# Antibody side chains at the surface of EntH

The target was the proofreading thioesterase EntH from *Citrobacter koseri*.

Target sequence: MIWKRHLTLDELNATSLNTMVAHLAIVYTRLGDDVLEAEMPVDARTHQPFGLLHGGASAALAETLGSMAGYLMTRDGQCVVGTELNATHHRAVSQGKVRGVCQPLHLGRQSQSWEIVIFDEQGRRCCTCRLGTAVMG

The binder was an antibody Fv with this starting sequence: VH: QVELVQSGAEVKKPGESLKISCKGSGYTLINPYAGWVRQAPGKGLEWMGEININIGKAEYSPSFQGQVTISADKSISTAYLQWSSLKASDTAMYYCARRFGYELAYRYWGQGTLVTVSS VL: DIALTQPASVSGSPGQSITISCTGTSSDFGGLGLVSWYQQHPGKAPKLMIYESSSRPSGVSNRFSGSKSGNTASLTISGLQAEDEADYYCSSVASKGFRRVFGGGTKLTVL

The site included an N-terminal stretch from R5 to N18, a region from Y71 through a loop to the strand residues C79 to V81, and M136 near the C-terminus. Numbering is sequential along each chain, without an antibody numbering scheme.

All structures and binding effects were computed predictions, not measurements. Each round applied one or more swaps to the template, meaning the best design so far.

## Round 1: light-chain G31K + L34F

Predicted binding was far weaker with light-chain G31K + L34F. In the template's CDR-L1, G31 had no stable contact and L34 lay against target E11. The variant could not be placed reliably, so contacts could not explain the loss, and neither swap was kept.

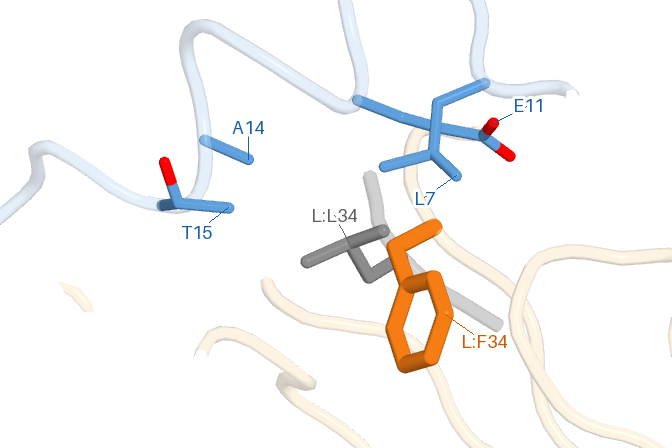
Light-chain L34F near target L7, E11, A14 and T15, with the old side chain gray, the new one orange and target residues blue. Each close-up shows one of several predicted models, with close polar atoms joined by dashes; some don't hold up in repeat predictions, and the text doesn't count them.

## Round 2: light-chain R56Y + S58Y

Light-chain R56Y + S58Y left predicted binding essentially unchanged, and the template stayed. In CDR-L2, position 56 only grazed target D76 before and after. Position 58 kept its hydrogen bond to D76, made through the binder's backbone, which may explain its tolerance of a different side chain.

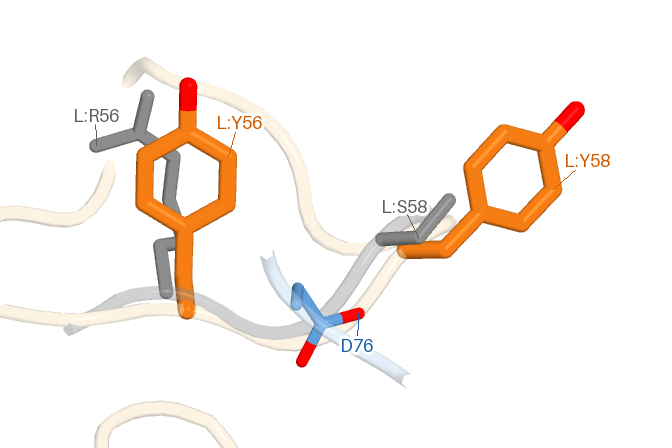
Light-chain R56Y + S58Y near target D76.

## Round 3: light-chain G31K + G33L

Light-chain G31K + G33L improved predicted binding and became the template. These CDR-L1 glycines had offered the target almost nothing. Now K31 formed a salt bridge with target D10, and L33 rested against D10 and E11. A positive charge and added packing surface plausibly suited this acidic helix, although their contributions were not separated. Elsewhere, heavy-chain E103 gained a salt bridge with target R5.

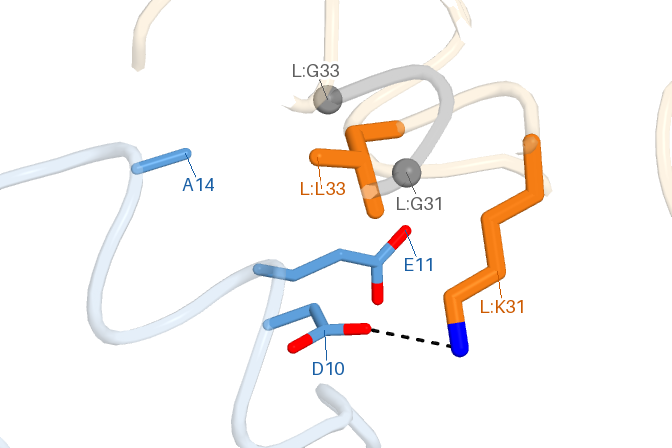
Light-chain G31K + G33L near target D10, E11 and A14.

## Round 4: heavy-chain R107Y

Heavy-chain R107Y scored far below the template and was dropped. This CDR-H3 arginine had formed a salt bridge with target D76, which neutral tyrosine cannot do. Losing that charge may have contributed, but the variant had no dependable pose to inspect.

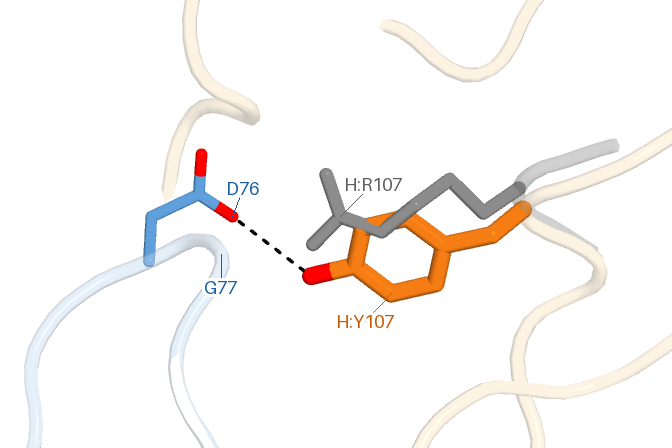
Heavy-chain R107Y near target D76 and G77.

## Round 5: heavy-chain F100G

Heavy-chain F100G was computed to be unfavorable and was not kept. The CDR-H3 phenylalanine had covered target G77, Q78 and C79, where the loop enters the strand. Glycine made no lasting contact, suggesting that this patch benefited from a side chain lying across it.

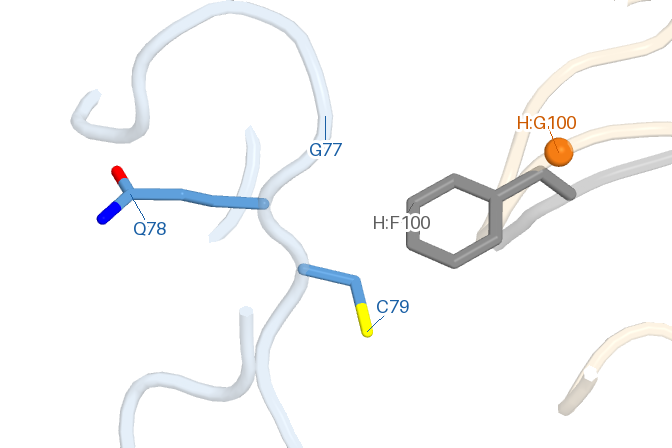
Heavy-chain F100G near target G77, Q78 and C79.

## Round 6: heavy-chain Y102F

With heavy-chain Y102F, predicted binding was about the same, so tyrosine stayed. Both rings at this CDR-H3 position sat against target S67 and Y71, and phenylalanine also reached V80. The hydroxyl therefore seemed dispensable in this template.

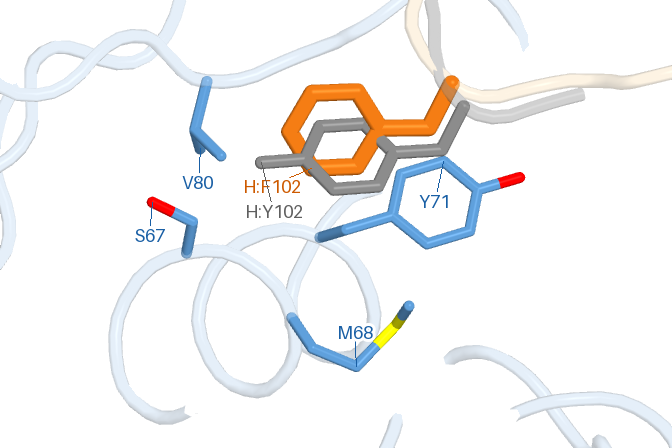
Heavy-chain Y102F near target S67, M68, Y71 and V80.

## Round 7: heavy-chain F100I + E103I

Heavy-chain F100I + E103I was expected to hurt slightly and was set aside. In CDR-H3, I100 lost the ring's contacts with target G77 to C79. I103 only brushed target Y71, giving up the salt bridge to R5 but also removing a negative charge near D76, a possible compensation.

Heavy-chain R107 lost its bridge to target D76 as well. The mild outcome suggested that this bridge alone might not explain round 4.

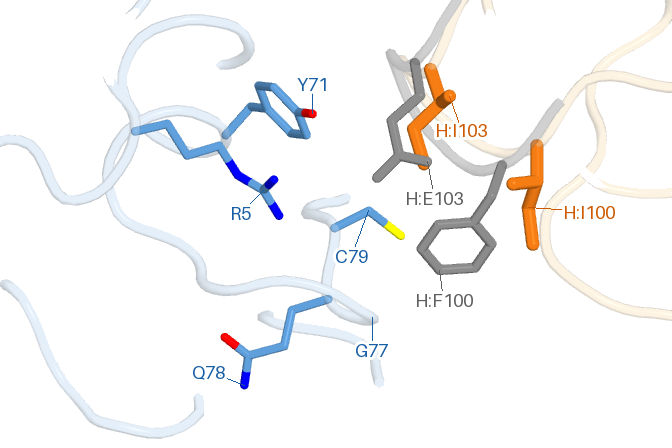
Heavy-chain F100I + E103I near target R5, Y71, G77, Q78 and C79.

## Round 8: heavy-chain Y33F

Heavy-chain Y33F scored about level with the template and was not adopted. Removing this CDR-H1 hydroxyl eliminated a hydrogen bond to the backbone of target N18. Meanwhile, heavy-chain Y27 gained contacts with target C79 and M136, perhaps offsetting the loss.

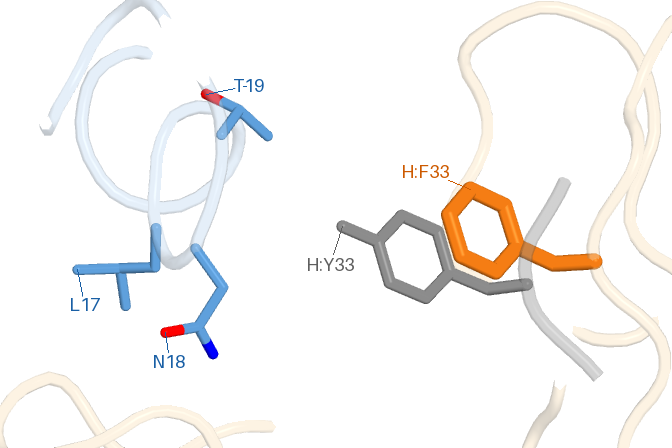
Heavy-chain Y33F near target L17, N18 and T19.

## Round 9: heavy-chain F100N

Predicted binding was reduced by heavy-chain F100N, so phenylalanine remained. Asparagine hydrogen-bonded to the backbone of target G77 but did not reproduce the packing along G77 to C79. A small polar group was apparently a poor substitute for a broad nonpolar surface.

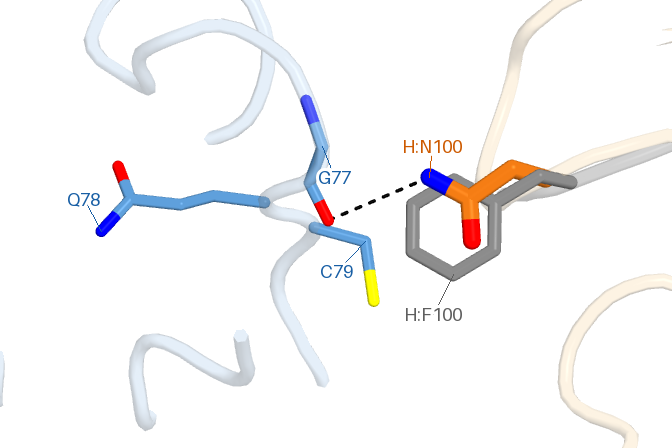
Heavy-chain F100N near target G77, Q78 and C79.

## Round 10: heavy-chain F100R + light-chain K31D

Heavy-chain F100R + light-chain K31D was computed to be highly unfavorable and was discarded. The swaps removed both the ring over target G77 to C79 and the lysine paired with target D10. Aspartate might have repelled D10, but no reliable pose emerged, and the loss could not be assigned to either swap.

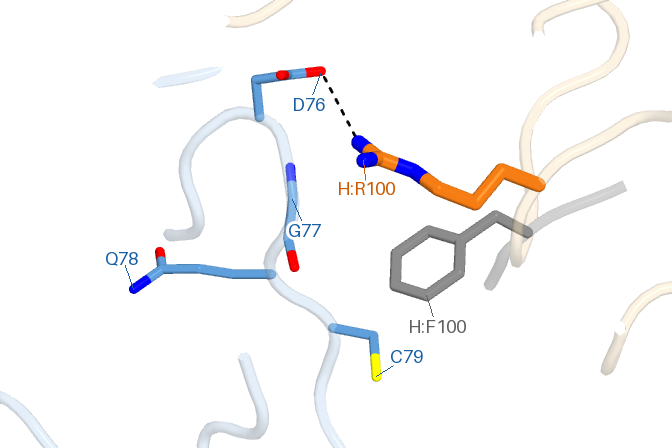
Heavy-chain F100R near target D76, G77, Q78 and C79.

## Round 11: light-chain F98P

Light-chain F98P scored slightly above the template and was carried forward. The CDR-L3 phenylalanine had leaned on target L17, whereas proline had no consistent partner. The contacts did not explain this small gain.

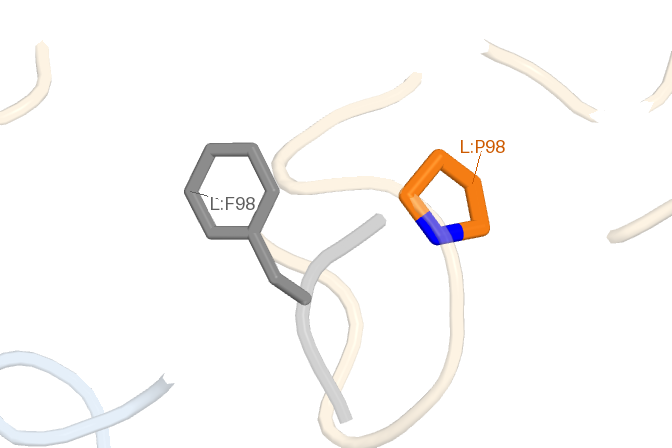
Light-chain F98P, with the old binder laid onto the new pose and no target residue close enough to draw.

## Round 12: light-chain L34F

Predicted binding was stronger with light-chain L34F, which joined the template. Phenylalanine preserved leucine's packing against target L7 and E11 and its backbone hydrogen bond to E11, while extending to T15. The larger side chain may have covered the helix more fully, though the pose also shifted and heavy-chain contacts changed.

The same swap had accompanied a large predicted loss in round 1. Both variants carried light-chain K31, but this one also had L33 and P98, so the surrounding sequence appeared to matter.

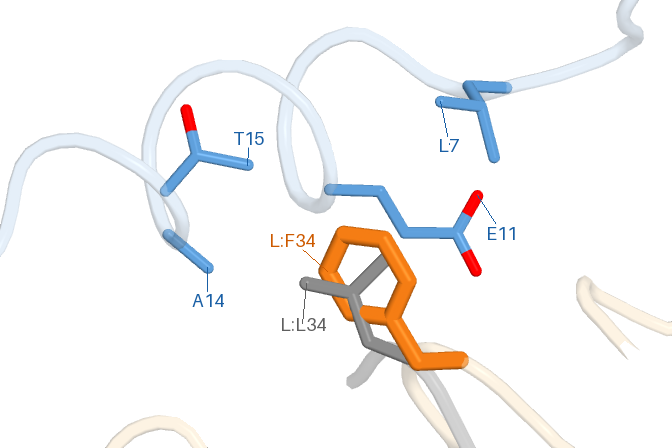
Light-chain L34F near target L7, E11, A14 and T15.

## Round 13: light-chain F34K + Y51H

Light-chain F34K + Y51H greatly reduced predicted binding, and the template stood. K34 still contacted target E11 and added a hydrogen bond to the backbone of H6, but no longer lay against L7 or T15. In the framework, H51 kept tyrosine's hydrogen bond to target D76 without its packing.

The pose moved, and heavy-chain Y102 and E103 lost contacts too. Hydrogen bonds apparently could not replace the lost packing, although neither swap was tested alone.

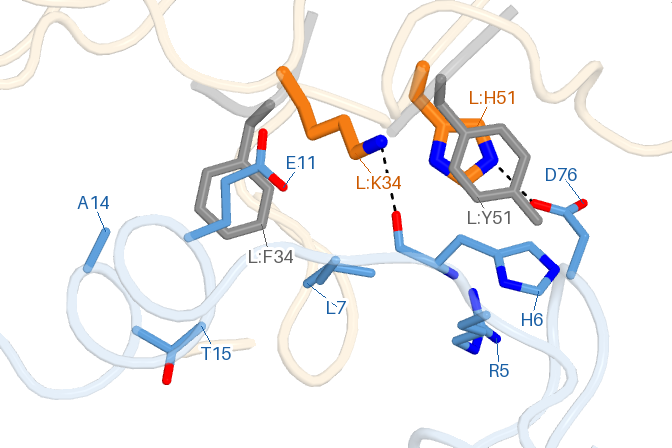
Light-chain F34K + Y51H near target H6, L7, E11, T15 and D76.

## Round 14: heavy-chain F100R

On its own, heavy-chain F100R scored far below the template and was rejected. Arginine touched target G77, as phenylalanine had, and added a salt bridge with D76. However, heavy-chain L29 lost its packing against target M136, and heavy-chain Y102 against C79. Those losses, or the cost of drawing a charge out of water, may have outweighed the new bridge.

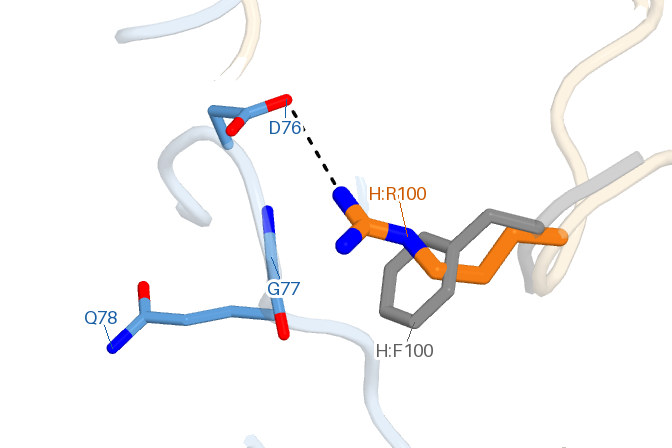
Heavy-chain F100R near target D76, G77 and Q78.

## Round 15: heavy-chain F100L + light-chain R99Y

Heavy-chain F100L + light-chain R99Y was computed to be roughly neutral and was not retained. Leucine maintained the contact with target G77, consistent with a preference for nonpolar bulk there. Light-chain position 99, in CDR-L3, had no persistent target contact with either side chain.

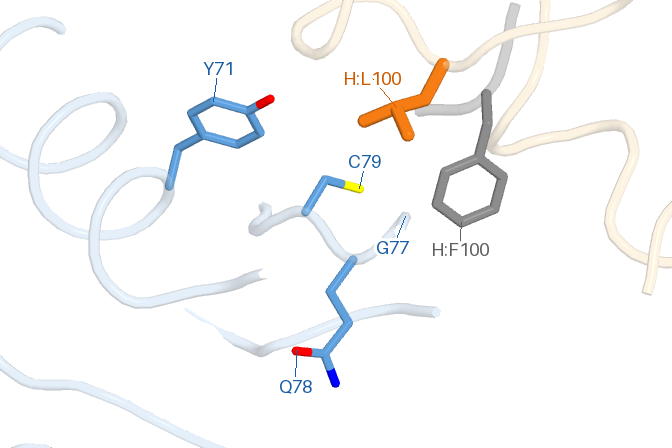
Heavy-chain F100L near target Y71, G77, Q78 and C79.

## The final design

The best design came from round 12 and carried light-chain G31K + G33L + L34F + F98P. Its predicted binding was far stronger than that of the start, with moderate confidence in the modelled interface.

Final sequence: VH: QVELVQSGAEVKKPGESLKISCKGSGYTLINPYAGWVRQAPGKGLEWMGEININIGKAEYSPSFQGQVTISADKSISTAYLQWSSLKASDTAMYYCARRFGYELAYRYWGQGTLVTVSS VL: DIALTQPASVSGSPGQSITISCTGTSSDFGKLLFVSWYQQHPGKAPKLMIYESSSRPSGVSNRFSGSKSGNTASLTISGLQAEDEADYYCSSVASKGPRRVFGGGTKLTVL

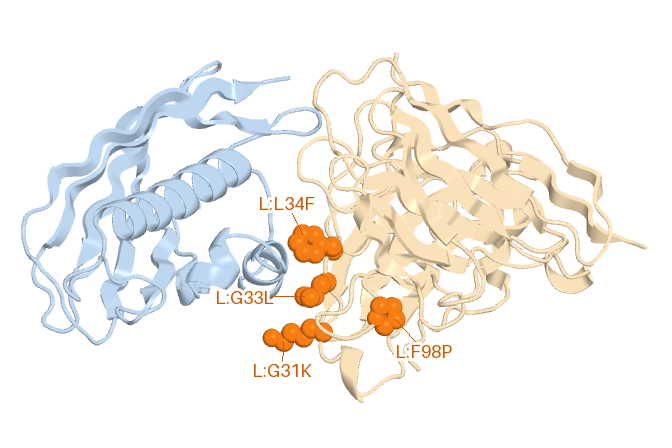
The final complex, with the target pale blue, the binder pale orange and side chains that differ from the start as orange spheres.

## What EntH asked of a binder

Along the target's N-terminal helix, the predictions favored light-chain K31 and L33 together, offering positive charge to D10 and packing to D10 and E11. In that setting, with light-chain P98 also present, they favored aromatic F34 against target L7, E11 and T15.

At the target's loop and strand, they favored a large nonpolar residue at heavy-chain 100 and keeping heavy-chain R107 beside D76, while accepting either tyrosine or phenylalanine at heavy-chain 102. Light-chain Y51 and the backbone of S58 also held target D76. Light-chain E52 and K68 paired with target R5 and E11, and heavy-chain L29 covered target C79 and M136, though these binder positions were never varied.

The predictions argued against glycine, asparagine or arginine at heavy-chain 100, tyrosine at heavy-chain 107, light-chain F34K + Y51H, and light-chain G31K + L34F without the other retained swaps. An added hydrogen bond or salt bridge did not ensure stronger predicted binding when packing was lost along the way.